# Mutations in a minibinder for a peptidyl-prolyl isomerase

The target was a peptidyl-prolyl cis-trans isomerase from Actinomycetota.

Target sequence: MLETSSNGLPAVTANAGEAPTITAPTGAAPTTLQTQDIIVGTGTEIQASSTLTVHYTLMTWSNGSIVESSWSGGQPATFPLAGVIAGWQQGLPGAKVGGRRLLVIPADLGYGPNGSGPIGPNETLIFVVDIIAVS

Starting minibinder sequence: DKEYEKLLENFSEEQKEMFYELVREFREAKEKGKPSYNIIRIHFLFMKKHPDKYSIFQEAFEKYLKSL

Backbone model:
Amino acid sequence: MLETSSNGLPAVTANAGEAPTITAPTGAAPTTLQTQDIIVGTGTEIQASSTLTVHYTLMTWSNGSIVESSWSGGQPATFPLAGVIAGWQQGLPGAKVGGRRLLVIPADLGYGPNGSGPIGPNETLIFVVDIIAVS
Amino acid sequence: DKEYEKLLENFSEEQKEMFYELVREFREAKEKGKPSYNIIRIHFLFMKKHPDKYSIFQEAFEKYLKSL
Repeated sequence: MLETSSNGLPAVTANAGEAPTITAPTGAAPTTLQTQDIIVGTGTEIQASSTLTVHYTLMTWSNGSIVESSWSGGQPATFPLAGVIAGWQQGLPGAKVGGRRLLVIPADLGYGPNGSGPIGPNETLIFVVDIIAVS
Repeated sequence: DKEYEKLLENFSEEQKEMFYELVREFREAKEKGKPSYNIIRIHFLFMKKHPDKYSIFQEAFEKYLKSL
């Protein structure tokens, strides 16, 4: 199922258990953190102190390129929320296991004016995060 | 010896270096109260480069976190 964005956010498929398709955005990137539940989860809720097991896909707003994805390796990633980028720390609490959450993260909550690796300076990030487990 | 170190005994030197880089990034983020830009990226790079050891890598890091 493709959800067409009526709020200017990228459309994301609700195909649970499979890598999402993210429609490349058009227009100006949001300047504040935006979140949208593509699939509303029913399990354990993410807290600020949680360790997460997720699948994720990262697309850059500027060119619509998928630059990182845990789906490509076929294994979810596990890491503490407390140590990752601010956009995740602010955008993921409240999401529940079984869910898929879209995060559109301005650079100041992402990788900043210098970027990181394949992420250029001042890049707006599009993350789609599937919550597999929370501990 | 710490329990997570036993999980690393069959890692190459490069794999151990990546694991301890992850530990340093987390420790620095915790000490400075600032997010690390590299924690997600190190996971991704290890998974791409060393897929056969990635579940052990994650188990070791989870045990490291529990040891704190």

All structures and binding effects described here came from computational prediction rather than measurement.

## 1. F44->Y and M47->N

Applied to the starting design, F44->Y and M47->N disfavored predicted binding. In binder helix 3, F44 had rested against target E68, and M47 against target G73. Both replacements added polarity, which may have suited these packing contacts poorly, but the mutant could not be placed reliably on the target. The starting design remained the current lead.

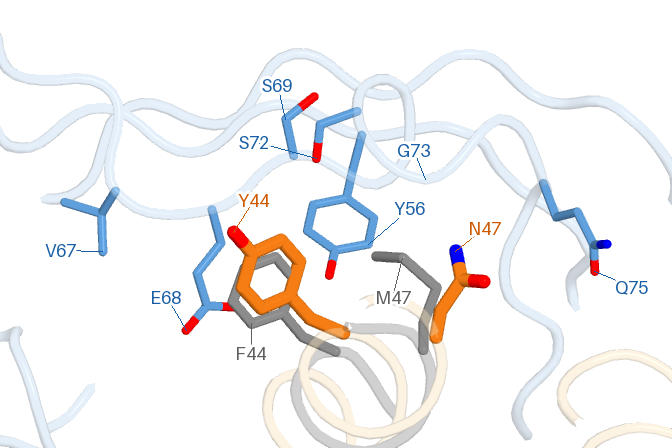
F44->Y and M47->N near target E68, S69 and G73, with old side chains gray, new ones orange and target residues blue. The close-ups each come from a single predicted structure, whose polar contacts are dashed; some don't hold up in repeat predictions, and the text doesn't count them.

## 2. M47->Q and E62->I

Together, M47->Q and E62->I amounted to an upgrade in predicted binding. Binder Q47 still met target G73, I62 in helix 4 still met target T78, and binder S55 gained a hydrogen bond to target Q75. Isoleucine may have suited the threonine's methyl group better than glutamate did, although this mutant alone could not apportion credit. It became the current lead.

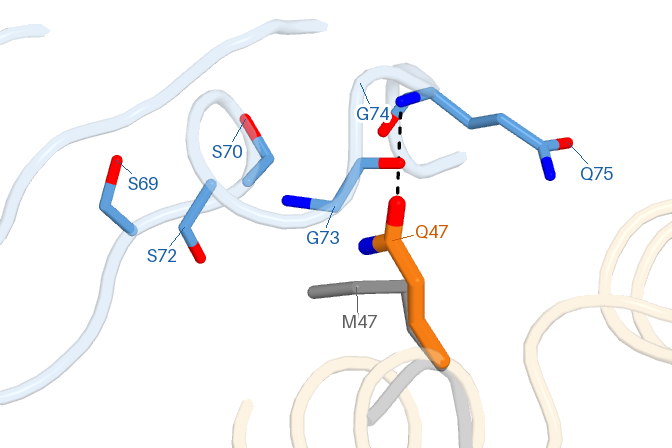
M47->Q beside target G73 and Q75.

## 3. F44->M, S55->T and F61->W

The mutant carrying F44->M, S55->T and F61->W fell far short of the current lead in predicted binding. Binder F44 had touched target E68 and S69, S55 had hydrogen-bonded to target Q75, and F61 had lain against target F79 and P80. No dependable complex emerged, so the lost ring at 44 and the bulkier one at 61 were only possible causes. None of the mutations was kept.

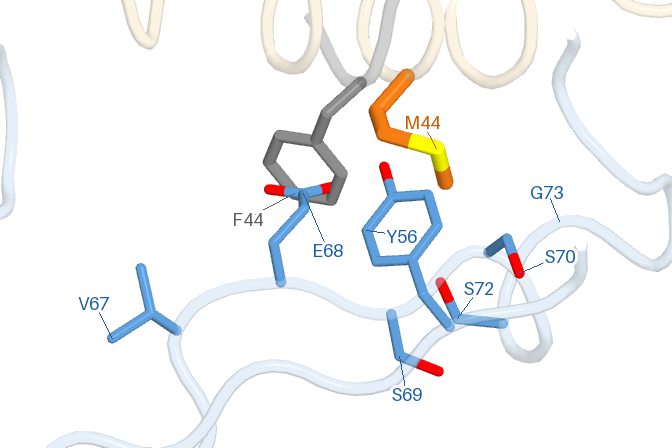
F44->M near target Y56, E68 and S69.

## 4. Q47->M

Compared with the current lead, Q47->M was predicted to preserve affinity. The restored methionine met target G73 as glutamine had, and the hydrogen bond from binder S55 to target Q75 disappeared without evident cost. This reversion pointed to E62->I as the likelier source of the gain in mutant 2. Q47 stayed.

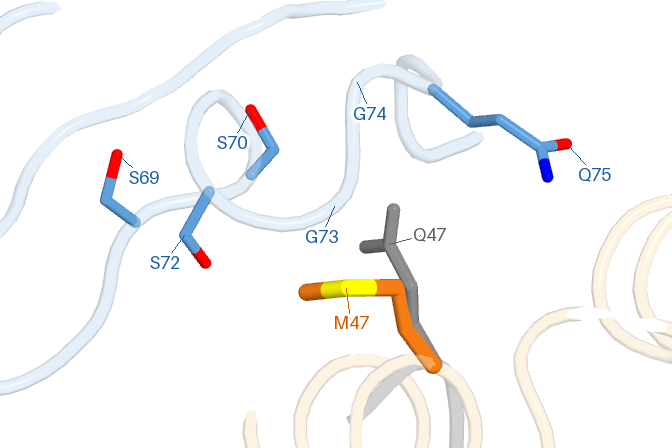
Q47->M beside target G73 and Q75.

## 5. I39->H, I40->V and R41->Y

The computed binding verdict on I39->H, I40->V and R41->Y was a loss. In binder helix 3, H39 retained contact with target F79, G83 and V84 and added P80, but the shorter V40 no longer reached target W88, and Y41 gave up the salt bridge to target E68. Hydrogen bonds from binder S36 and H43 to the target backbone also vanished. Any of these losses could have contributed, and the mutant was dropped.

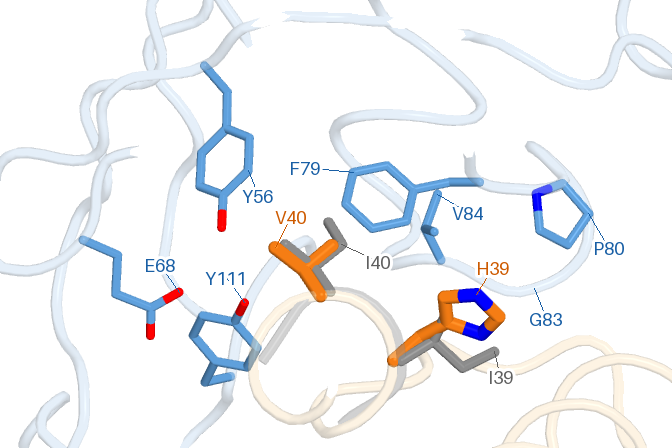
I40->V and I39->H among target Y56, F79, G83 and V84.

## 6. I40->V and F61->Y

Introduced into the current lead, I40->V and F61->Y strongly disfavored modelled binding. Binder I40 had nestled among target Y56, F79, V84 and W88, with F61 against target F79 and P80. Valine may have underfilled the first hydrophobic site, or tyrosine's hydroxyl may have disturbed the second, but the mutant's placement was too uncertain to tell. Neither mutation was retained.

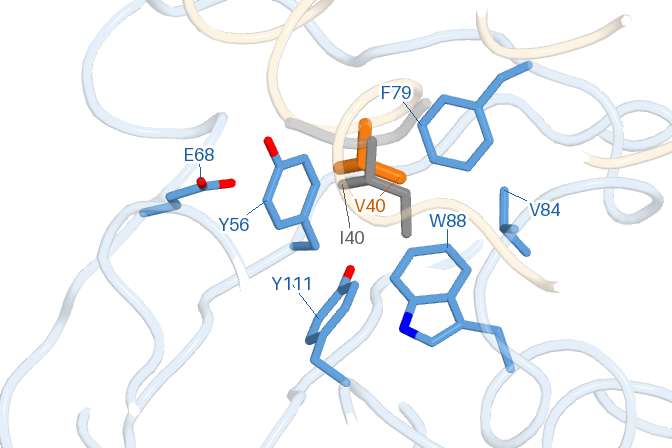
I40->V amid target Y56, F79, V84 and W88.

## 7. P35->Y and S36->W

P35->Y with S36->W represented a steep downgrade in predicted binding. In the binder loop before helix 3, P35 had touched target I85, and S36 had made a backbone-to-backbone hydrogen bond with target G83. That bond needs no particular side chain, but two large aromatics and the loss of proline's rigidity could have reshaped the loop. The mutant had no reliable bound model and was set aside.

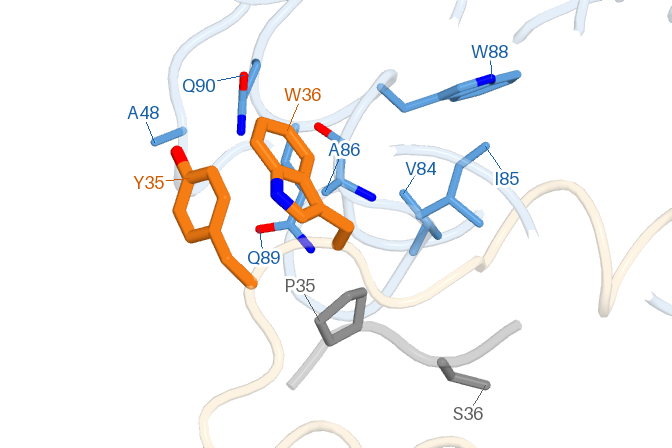
S36->W and P35->Y, overlaid on the earlier design's pose, near target V84, I85 and A86.

## 8. P35->W, H43->L and I62->N

The P35->W, H43->L and I62->N mutant greatly underperformed the current lead in computed binding. Binder P35 had contacted target I85, H43 had touched target F79 and hydrogen-bonded to the backbone of target T78, and I62 had also met that threonine. Leucine's side chain cannot make such a bond, but with three mutations and no trustworthy complex, the cause stayed unresolved. The current lead was unchanged.

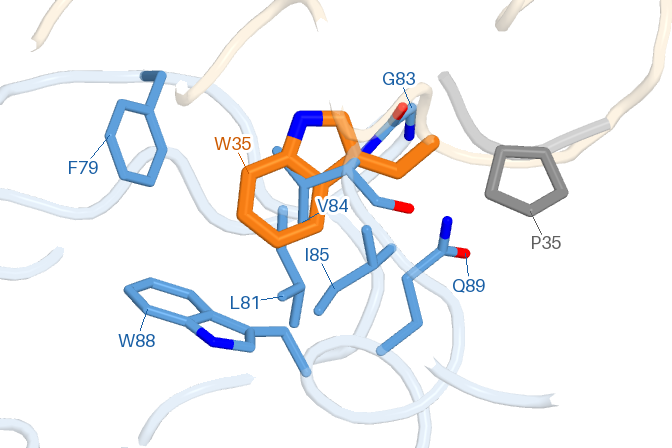
P35->W, superposed on the earlier design's pose, near target V84, I85 and W88.

## 9. R41->E

Relative to the current lead, R41->E was predicted to reduce affinity sharply. Binder R41 had formed a salt bridge with target E68 and leaned on target P118. The mutant's binding mode was uncertain, but reversing the charge probably replaced attraction with repulsion between two carboxylates. Arginine was retained.

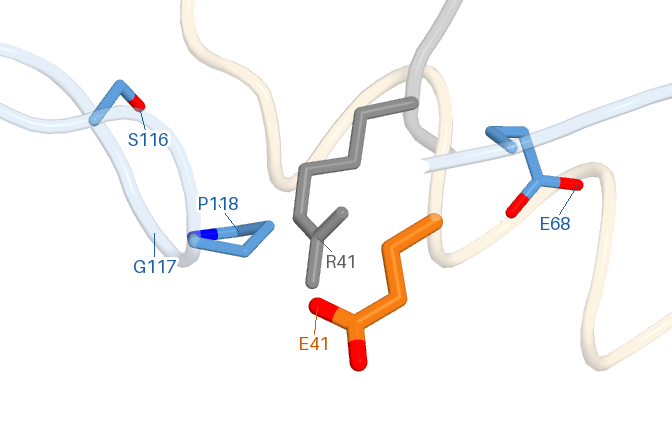
R41->E near target E68, S116 and P118.

## 10. Y37->I

For Y37->I, the binding prediction was a gain. In the binder loop, tyrosine had contacted target G110 and Y111, whereas isoleucine met only Y111. A compact aliphatic group may have fitted more easily beside that aromatic residue, though the contacts alone did not explain the improvement. This mutant became the current lead.

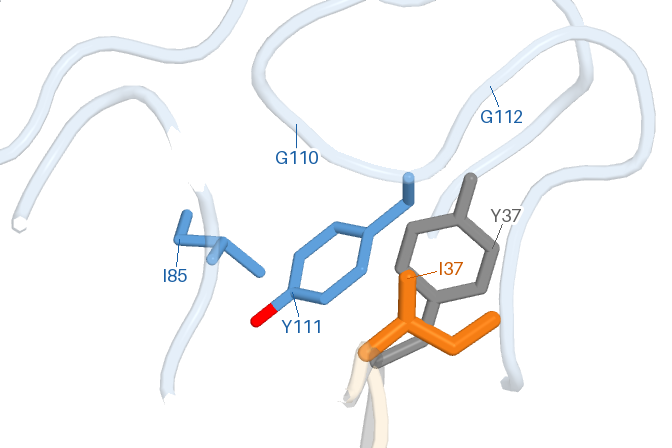
Y37->I beside target G110 and Y111.

## 11. Q58->F

Applied to the current lead, Q58->F heavily disfavored predicted binding. From binder helix 4, Q58 had hydrogen-bonded to the backbone of target P76 and T78 while touching A77. A phenyl ring cannot replace an amide as a partner for backbone polar groups, which plausibly explained the loss, although no convincing complex was obtained. Q58 was kept.

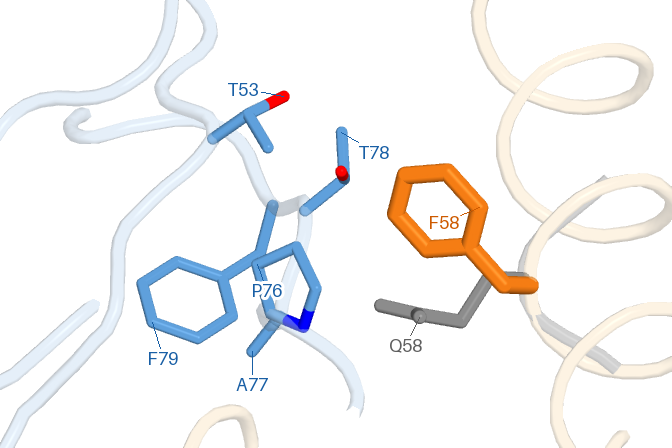
Q58->F, laid over the earlier design's pose, beside target P76, A77 and T78.

## 12. I39->D

I39->D amounted to a major downgrade in modelled binding. Binder I39 had covered target G83 and V84. The mutant could not be positioned with confidence, but burying a carboxylate against this largely nonpolar surface would be expected to strip away its water with little compensation. Isoleucine stayed.

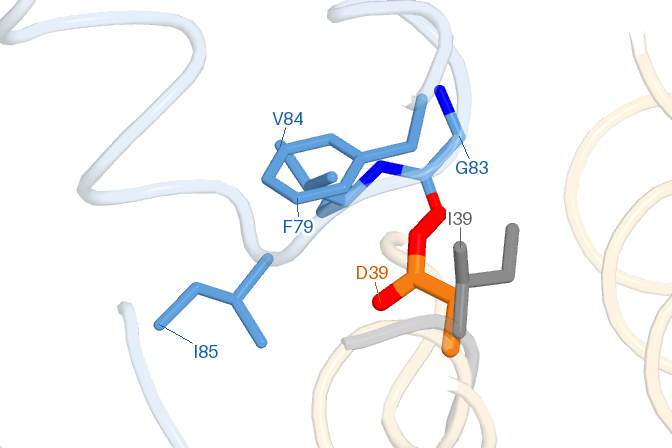
I39->D near target F79, G83 and V84.

## 13. F26->M, K30->L and L65->I

The mutant combining F26->M, K30->L and L65->I outperformed the current lead in predicted binding. Binder M26 in helix 2 and I65 in helix 4 maintained their predecessors' contact with target P80. Binder L30 settled against target A82, which lysine had only grazed. This added nonpolar contact was a plausible contributor, though it was not tested alone. All three mutations were carried forward.

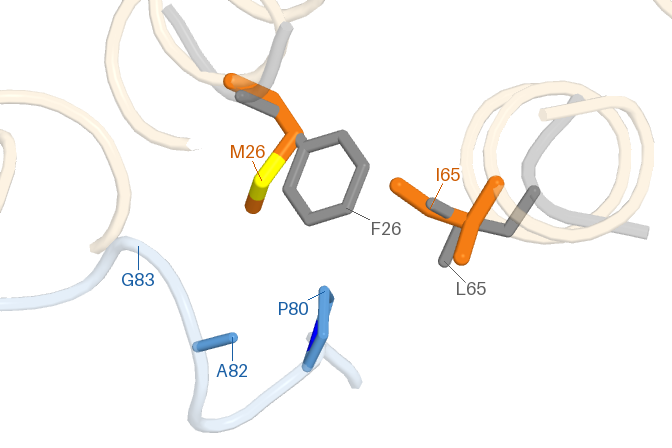
F26->M and L65->I around target P80, A82 and G83.

## 14. Q47->M

In this newer background, Q47->M was predicted to leave affinity about the same. Binder Q47 had by now acquired a hydrogen bond to the backbone of target Q75. Methionine lost it but preserved contact with target G73, suggesting that the bond offered little net advantage. The current lead kept Q47.

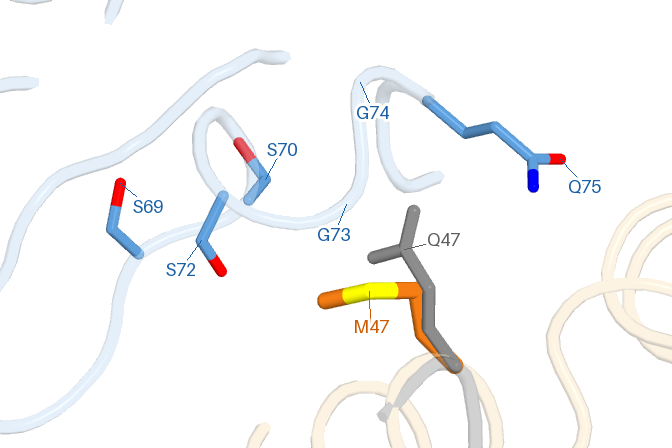
Q47->M near target G73, G74 and Q75.

## 15. M26->L

The computed binding call for M26->L was a gain. Both residues lay against target P80, while binder F44 lost contact with target S69, and binder F61 with target F79. The contacts therefore offered no clear explanation, though leucine, being less flexible, may have paid a smaller entropic price to sit against the proline ring. The mutant became the current lead.

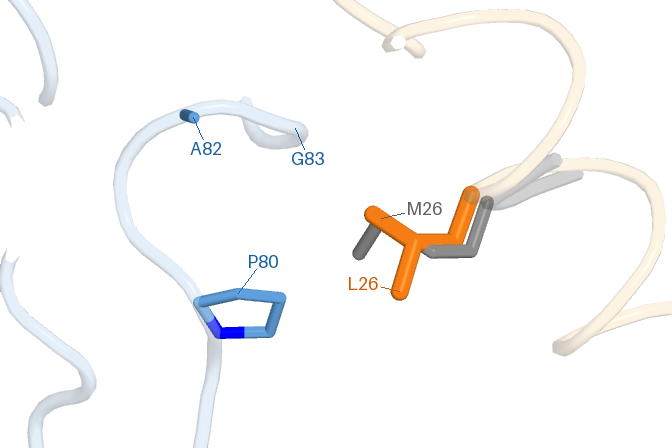
M26->L beside target P80, A82 and G83.

## 16. S36->Q, I39->N and R41->M

Made together, S36->Q, I39->N and R41->M strongly disfavored predicted binding. Binder Q36 lost the backbone hydrogen bond to target G83 and merely brushed the surface. Binder N39 bonded to that glycine's backbone instead, but surrendered isoleucine's packing against target F79, G83 and V84. Binder M41 touched target E68 without a salt bridge. The new hydrogen bond apparently could not offset the combined losses, and the mutant was discarded.

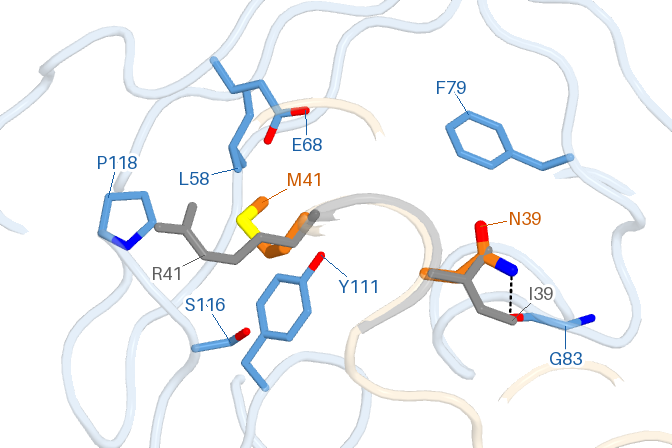
R41->M and I39->N among target E68, F79, G83 and P118.

## 17. Y54->H

Y54->H was a neutral mutation for predicted binding. In binder helix 4, tyrosine had rested on target Q75, whereas the smaller histidine only skimmed Q75 and P76. Binder Q47 gained a hydrogen bond to the backbone of target S69, and binder H43 lost its bond to target T78 while gaining contact with A77. These shifts may have balanced out. Y54 remained.

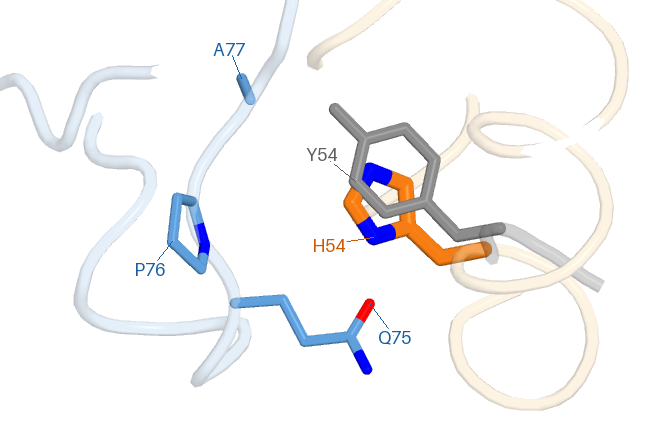
Y54->H near target Q75, P76 and A77.

## 18. E13->K

The E13->K mutant paralleled the current lead in modelled binding. Neither residue at this position in binder helix 2 made persistent contact with the target, which probably explained why charge reversal was tolerated. Target A77 gained contact with binder H43 and lost it with binder Q58. The mutation was not adopted.

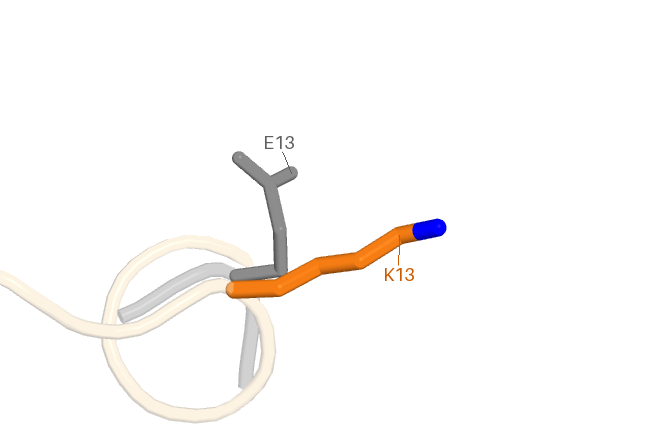
E13->K, with no target residue near enough to be drawn.

## The final design and the target's preferences

The best design overall was mutant 15, predicted to bind far better than the start, with a confidently modelled interface. Its net mutations were F26->L, K30->L, Y37->I, M47->Q, E62->I and L65->I.

Final sequence: DKEYEKLLENFSEEQKEMFYELVRELREALEKGKPSINIIRIHFLFQKKHPDKYSIFQEAFIKYIKSL

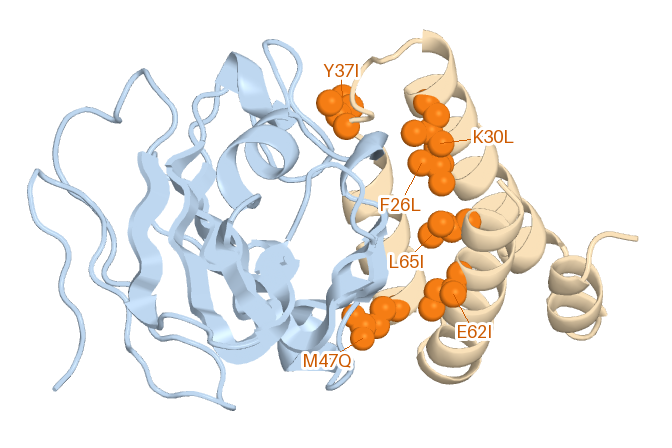
The final complex, with the target pale blue, the binder pale orange and side chains that differ from the start as orange spheres.

The predictions favored a hydrophobic center, with binder I39 and I40 covering the patch formed by target Y56, F79, V84 and W88. Around it they favored medium-sized aliphatic side chains: binder L26 and I65, alongside F61, at target P80, L30 at target A82, I37 at target Y111, and I62 at target T78. Single mutations supported L26 and I37, a reversion implicated I62, and L30 and I65 were supported only within a group.

The predictions also favored keeping specific polar partners, most clearly arginine at binder position 41 opposite target E68, and glutamine at 58 against the backbone of target P76 and T78. Keeping binder P35, S36, I40, H43, F44 and F61 was favored too, on evidence from combined mutations only. Binder positions 13, 47 and 54 tolerated the single substitutions tried.

The clearest changes to avoid, by prediction, were an acidic residue at binder position 39 or 41 and phenylalanine at 58. More tentatively, the predictions argued against polar residues at 39, a shorter side chain at 40, and bulky aromatics at 35 and 36.